Biochemist: The target is bacterial 7,8-dihydroneopterin aldolase: MIIKINEIQLFGYHGLYEEEKENGQNFIISLSIDIDYMDNNDKIENTLDYTKILNEVKDTFNQKRYNLIESLAVAISDNLMTNKKIKSLDISIKKESPPIDAKLSSVEVNLRKIR

The starting nanobody, numbered sequentially, is: EVQLQESGGGLVQAGGSLRLSCAASGSSLSIYNVGWYRQAPGKQREVVAVIVKNGRTWYVDSVKGRFTISRDNAKNTVYLQMNSLKPEDTAVYYCNVHRGRSPFDQEWGKGTLVTVSS

Backbone model:
């Protein structure tokens, strides 16, 4: 079963450029989570607790500053994959309007983790 | 050492308006990125709006067009104007200052309660 948590909006200071470190920017994080889902019986303990997943993403995001959003993606995915119900995880991290000399709307990293 | 005091919270009907203030002492707000965060019952604290040292602003999508963050450096105060309030905006609102670089280089206010009745 695939569960998607789309467009988690966080403000943070990840990035290699001085302006990113000093002033921060918006980050948009999306998850696609494949769980080992059997016999639900309409009970939350037989599925994924979305609130706990969201809290783990926020905690990892705020715990440390990363130079590279690739490193942030690895950190978040590694922490989430400690939940044994997760068979695989796709994470997308997008930073809006990075301070680069180019006309673009965002830079995005996608990462897939498989158990 | 900067100290932050929020004010302006209260009870308001849906569709109403409130203006929150965050007054700072002990340091100039001009050297900080200043944010408003909120924590609803049973939820983790979430960012609402940020005004960066360089004057740039950012808003979470759920408040865009309804909330406005502003800074008055002469009064050493940051404001959050909240219009078209909804019951889901009910939370304790916290002021935050952050110098950047380190997750430890930040300070929080004590919070002010906003309750939006339907």
């Amino acid at each position: 079963m695939i569960i998607k948590i789309n467009e988690i909006q966080l403000f943070g200071y990840h990035g290699l450029y001085e302006e990113e470190k000093e002033n921060g920017q918006n980050f948009i994080i999306s998850l696609s989570i494949d769980i080992d889902y059997m016999d639900n019986n309409d009970k939350i303990e037989n599925t994924l607790d979305y609130t706990k997943i969201l809290n783990e993403v926020k905690d990892t995001f705020n715990q440390k500053r990363y130079n590279l959003i690739e490193s942030l993606a690895v950190a978040i995915s590694d922490n989430l994959m400690t939940n044994k119900k997760i068979k695989s995880l796709d994470i997308s991290i997008k930073k809006e309007s990075p301070p680069i000399d180019a006309k673009l709307s965002s830079v995005e990293v996608n990462l897939r983790k498989i158990r | 050492e900067v100290q932050l005091q929020e004010s302006g919270g209260g009870l308001v009907q849906a569709g109403g308006s409130l203006r929150l203030s965050c007054a700072a002492s002990g340091s100039s707000l001009s050297i900080y990125n200043v944010g408003w965060y909120r924590q609803a019952p049973g939820k983790q604290r979430e960012v609402v709006a940020v005004i960066v040292k360089n004057g740039r602003t950012w808003y979470v999508d759920s408040v865009k067009g309804r909330f406005t963050i502003s800074r008055d450096n002469a009064k050493n105060t940051v404001y959050l104007q909240m219009n078209s309030l909804k019951p889901e905006d009910t939370a304790v609102y916290y002021c935050n200052v952050h110098r950047g670089r380190s997750p430890f280089d930040q300070e929080w206010g004590k919070g002010t309660l906003v309750t939006v009745s339907s």

Structural biologist: All structures and outcomes here are computed predictions rather than measurements.

Biochemist: What comes of changing the binder's N to T at position 33, N to L at 54, W to K at 58 and R to N at 99?

Structural biologist: The design ranks far worse than the start. Originally, N33 hydrogen-bonds to target Y13 and E22, and W58 rests against target F11 and N26. The variant cannot be placed reliably, so its contacts are unknown.

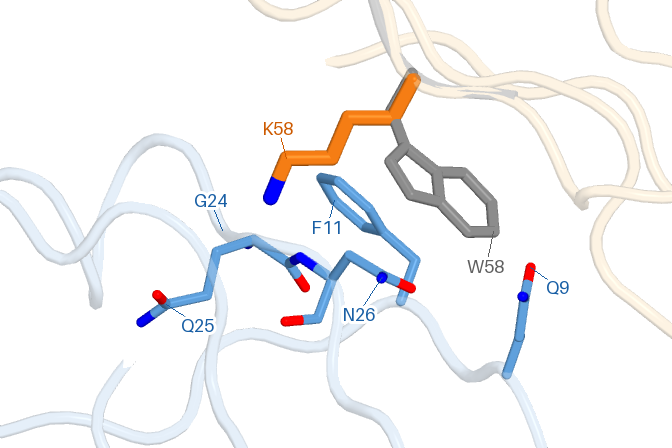
W to K at position 58, overlaid on the earlier pose near target F11 and N26, with the old side chain gray, the new orange and target residues blue. Only one of the repeated predictions is pictured each time, with dashes for its possible hydrogen bonds; only those that persist from model to model count as bonds in the text.

Biochemist: And W to T at position 58, H to Q at 98 and F to L at 104?

Structural biologist: Predicted binding is improved, making this the running best. Q98 keeps histidine's contact with target Y13 and adds a hydrogen bond. T58 loses most of tryptophan's contacts, while L104 newly grazes target N62 and Q63. The added bond may help, but no substitution is isolated.

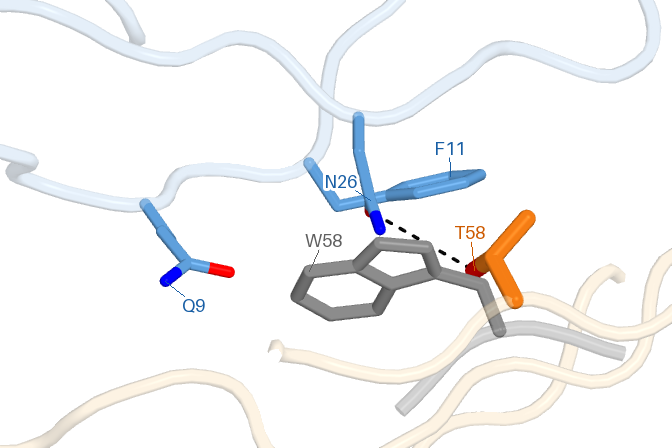
W to T at position 58, beside target F11 and N26.

Biochemist: What about T to N at position 58 with R to G at 101?

Structural biologist: That ranks worse. N58 sits more closely against target F11, but glycine forfeits arginine's salt bridges to target E18 and E22, a plausible cost in this pose.

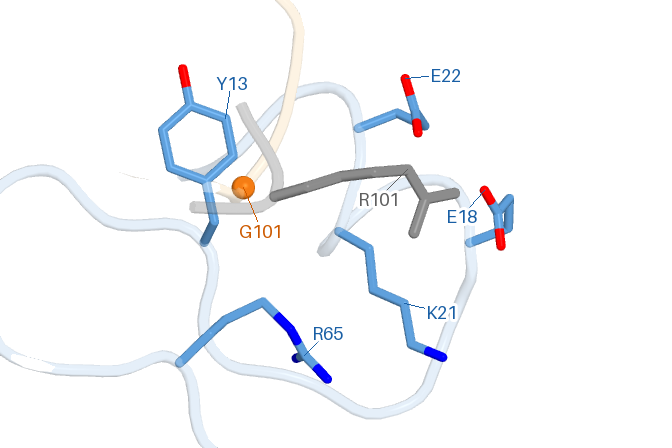
R to G at position 101, near target E18, K21 and E22.

Biochemist: And L to V at position 29, T to N at 58 and G to P at 100?

Structural biologist: Together they are predicted to destabilize the complex. Position 29 makes no lasting contact either way. N58 gains a hydrogen bond to target N26, and P100 presses against target E22. However, binder K53 loses its salt bridge to that glutamate, which may outweigh the gains.

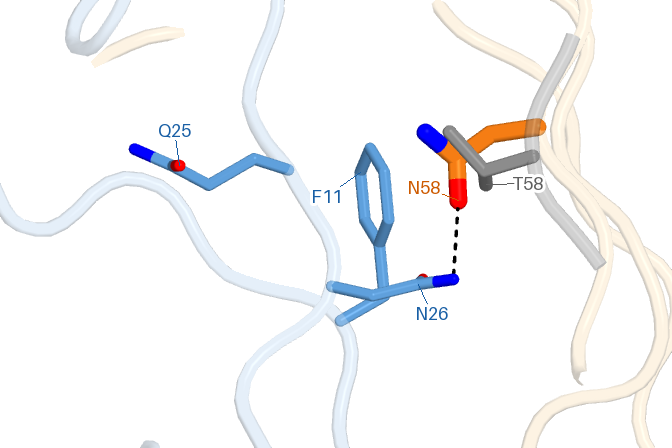
T to N at position 58, beside target F11 and N26.

Biochemist: How about K to H at position 53, G to S at 100 and P to S at 103?

Structural biologist: Predicted binding is essentially unchanged, so the running best stays. At target E22, H53 replaces a salt bridge with a hydrogen bond, and S100 adds a bond to the backbone. S103 keeps proline's contact with target N62 but not K64. Gains and losses seem to cancel.

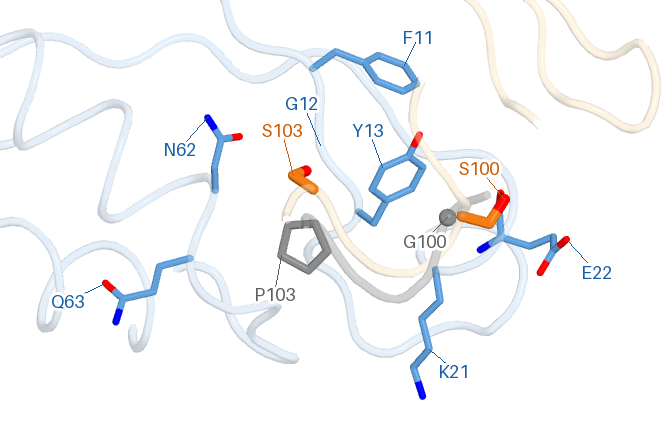
P to S at position 103 and G to S at 100, near target E22 and N62.

Biochemist: What follows from V to S at position 52 and D to V at 105?

Structural biologist: This design ranks better and becomes the running best. Valine lies against target F11 and N23, whereas serine hydrogen-bonds to N23, its hydroxyl suiting the amide. Binder N54 and R56 also engage that asparagine. Position 105 has no persistent contact before or after, though removing its charge could contribute.

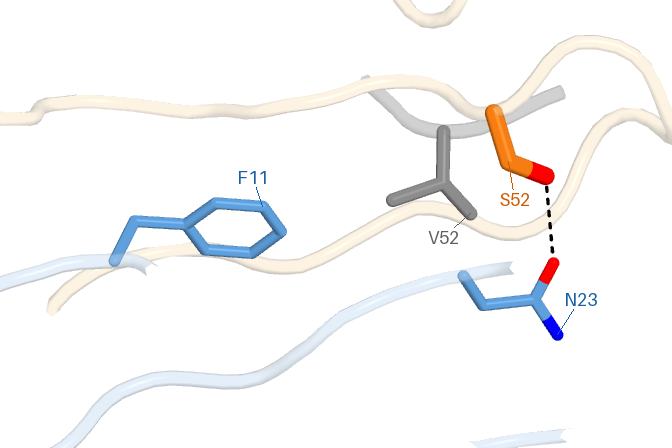
V to S at position 52, beside target F11 and N23.

Biochemist: And S to A at position 102 with L to I at 104?

Structural biologist: Predicted binding is sharply reduced. In the running best, S102 hydrogen-bonds to the backbone of target R65, and L104 pairs backbone to backbone with target N62. Alanine lacks the hydroxyl, and isoleucine, branching nearer the backbone, retains only contact with target Y13. Losing both bonds probably loosens this loop, CDR3.

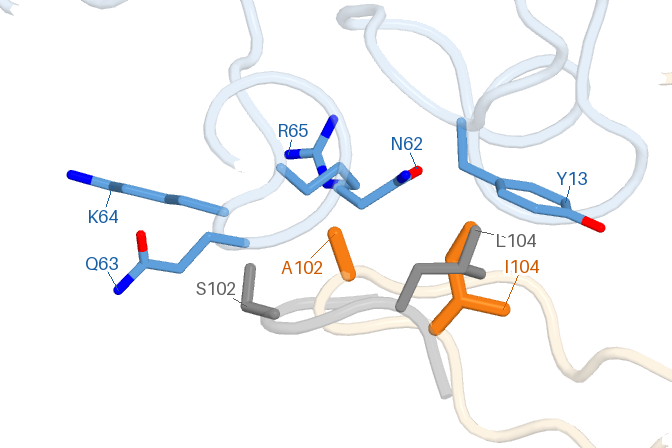
L to I at position 104 and S to A at 102, near target Y13, N62 and R65.

Biochemist: What about V to I at position 50, T to L at 58, R to P at 101 and S to V at 102?

Structural biologist: It ranks far worse, with no dependable placement. Beforehand, V50 and T58 touch target F11, while R101 and S102 bond to target R65. Proline lacks a backbone NH and valine a hydroxyl, so lost hydrogen bonding is one possible cause.

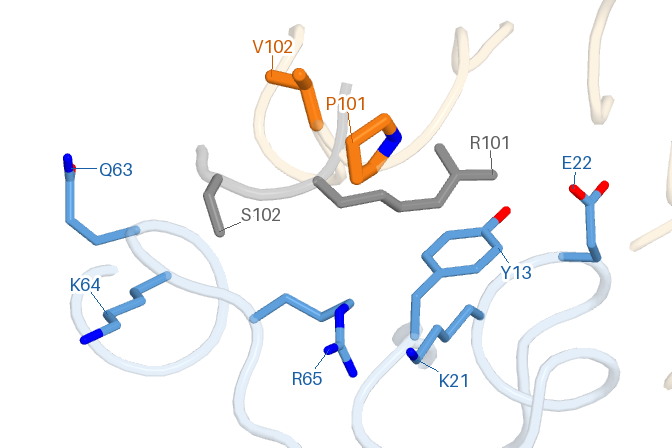
R to P at position 101 and S to V at 102, overlaid on the earlier pose near target K21 and R65.

Biochemist: And T to Y at position 58, R to G at 101 and S to G at 102?

Structural biologist: These are predicted to destabilize the complex greatly. Tyrosine reaches beyond target F11 to G24, Q25 and N26, but both glycines lose the bonds to target R65. Alongside binder G100, they may leave the loop too flexible.

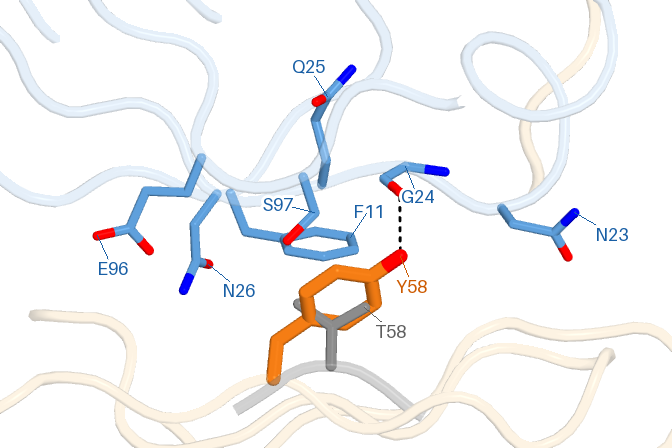
T to Y at position 58, near target F11, G24, Q25 and N26.

Biochemist: How do T to N at position 58, R to I at 99, G to P at 100 and R to G at 101 fare?

Structural biologist: They are predicted to stabilize the complex, and all carry forward. N58 keeps touching target F11 and adds a hydrogen bond to N26. P100 gains contact with target Y13 and may stiffen the loop, while position 99 stays unengaged. G101 merely grazes target R65, but the arginine it replaces already lacks its earlier salt bridges, perhaps making it easier to spare. Substitutions from rejected designs can thus fare differently in another combination.

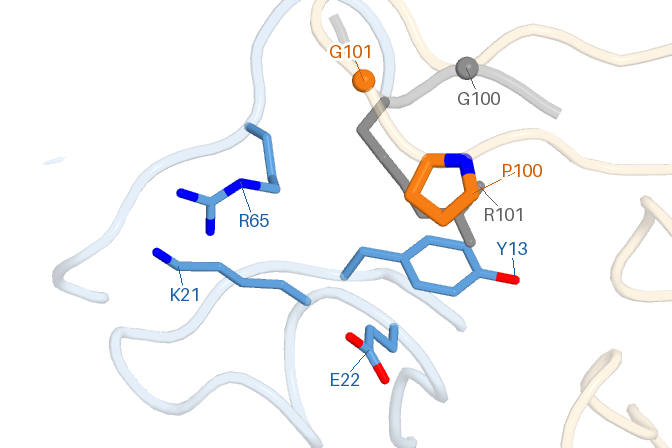
R to G at position 101 and G to P at 100, near target Y13 and R65.

Biochemist: What of N to T at position 54, G to M at 101 and P to S at 103?

Structural biologist: The design ranks worse. T54 loses asparagine's hydrogen bonds to target E22 and N23. M101 and S103 gain bonds to target K21 and R65, respectively, but binder P100 shifts from target Y13 to E22. The new bonds apparently fail to compensate.

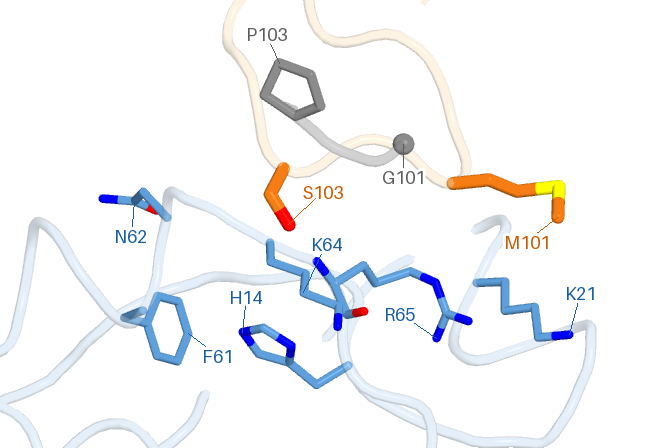
P to S at position 103 and G to M at 101, near target K21 and R65, with the old binder overlaid on the new pose.

Biochemist: And R to A at position 56 with P to E at 100?

Structural biologist: Predicted binding is reduced. Like their predecessors, A56 touches target N23 and E100 touches target Y13. Binder N54 loses its bond to N23, but otherwise the contacts explain little.

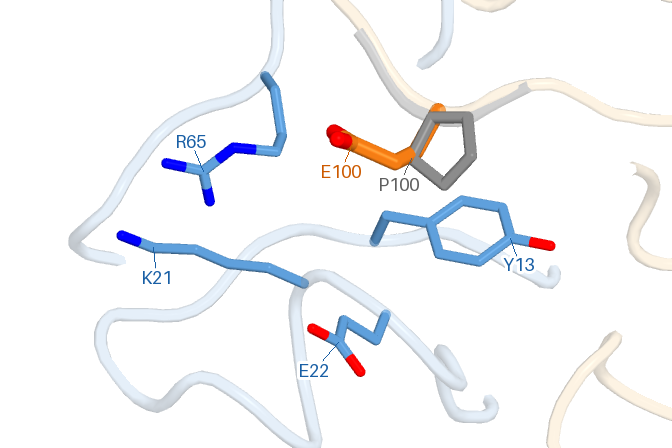
P to E at position 100, near target Y13 and E22.

Biochemist: What about R to M at position 56, Q to M at 98, S to G at 102 and L to S at 104?

Structural biologist: That ranks far worse, and no trustworthy pose emerges. It removes the side chains that hydrogen-bond to target Y13 and R65, plus those resting against target N23 and N62. Any of these losses could matter.

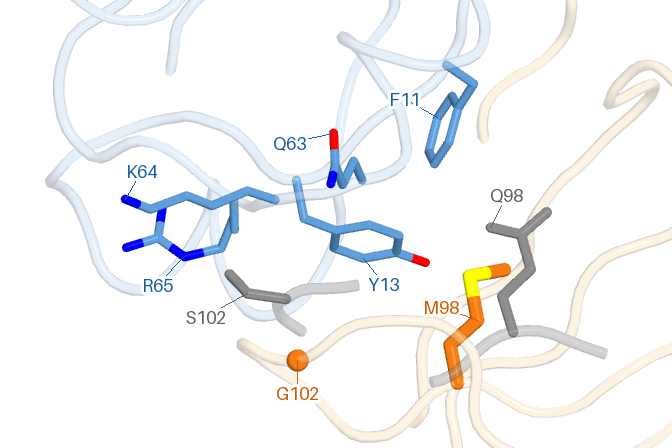
Q to M at position 98 and S to G at 102, near target Y13 and R65.

Biochemist: And N to I at position 58 with P to S at 103?

Structural biologist: Predicted binding is greatly reduced. Isoleucine still meets target F11 but cannot reproduce the hydrogen bond to N26. S103 touches target N62 instead of Q63, and binder N33 and P100 stop packing against target Y13, suggesting a wider disturbance.

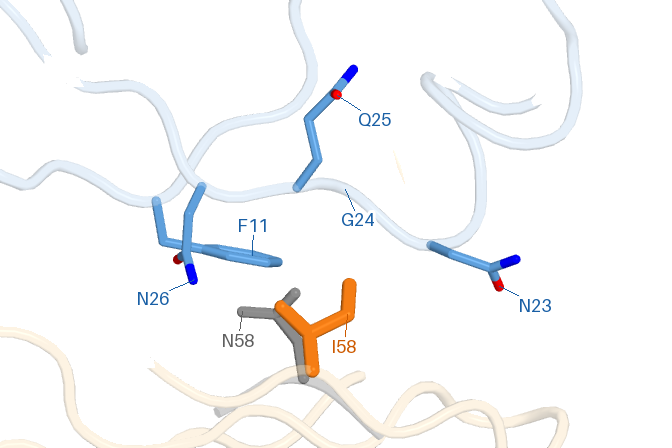
N to I at position 58, beside target F11 and N26.

Biochemist: How about Q to H at position 98 with S to G at 102?

Structural biologist: The pair is predicted to destabilize the complex strongly. H98 preserves the hydrogen bond to target Y13 and adds contact with F11, whereas G102 loses target K64 and R65. That points toward the missing serine without isolating it.

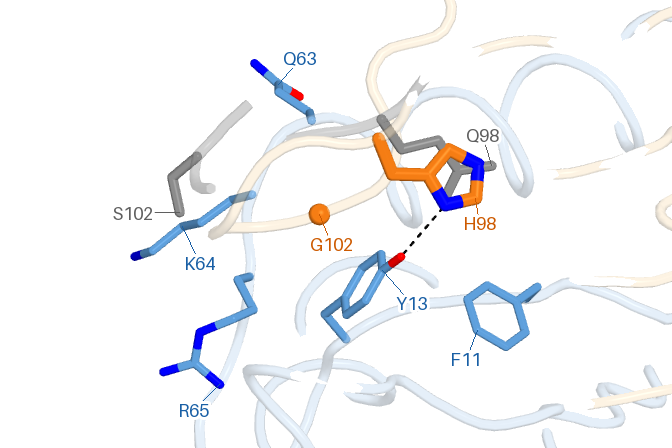
Q to H at position 98 and S to G at 102, near target F11, Y13 and R65.

Biochemist: And Q to M at position 98 with S to N at 102?

Structural biologist: This ranks far worse. Methionine trades the hydrogen bond to target Y13 for contact with F11. N102, although polar, loses serine's hold on target K64 and R65, so size and geometry may matter as well as polarity.

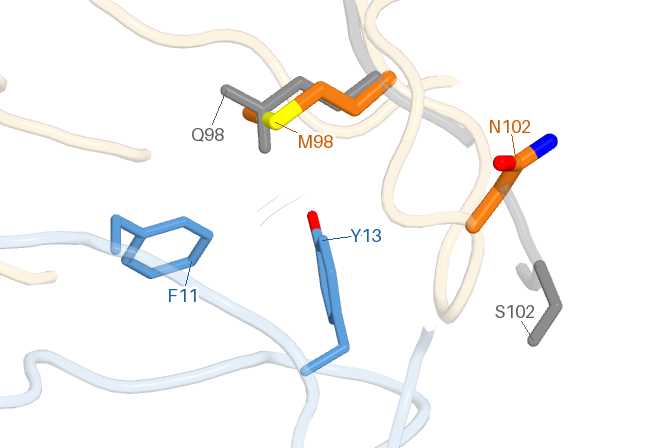
S to N at position 102 and Q to M at 98, near target F11 and Y13, with the old binder overlaid on the new pose.

Biochemist: Which design is best overall?

Structural biologist: The one carrying S52, N58, Q98, I99, P100, G101, L104 and V105, which ranks far better than the start and has a confidently predicted interface: EVQLQESGGGLVQAGGSLRLSCAASGSSLSIYNVGWYRQAPGKQREVVAVISKNGRTNYVDSVKGRFTISRDNAKNTVYLQMNSLKPEDTAVYYCNVQIPGSPLVQEWGKGTLVTVSS

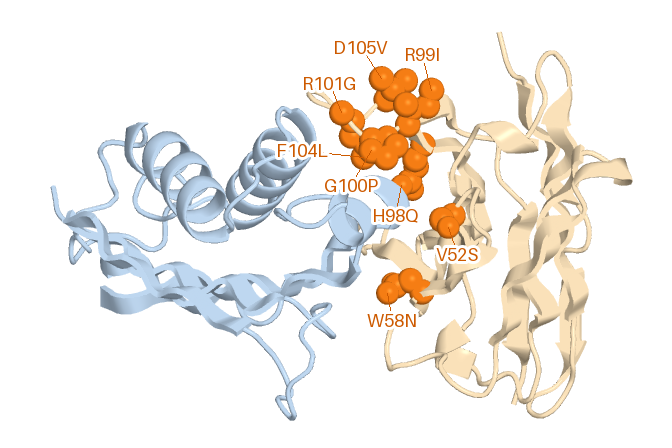
The final complex, with the target pale blue, the binder pale orange and substituted side chains as orange spheres.

Biochemist: What does this target want from a binder?

Structural biologist: The predictions favor compact polar side chains in CDR2, with S52 and N54 bonding to target N23, and N58 to target N26. Nonpolar residues cover the target's rings: V47 and V50 on F11, and P100 and L104 on Y13, which also hydrogen-bonds to binder N33 and Q98. The binder's small, hydroxyl-bearing S102, together with P103 and L104, holds target N62 through R65.

They disfavor replacing S102, since every design doing so ranks far worse, as do those with aliphatic residues at 58 or methionine at 98. Because substitutions always come in groups, these preferences remain inferences.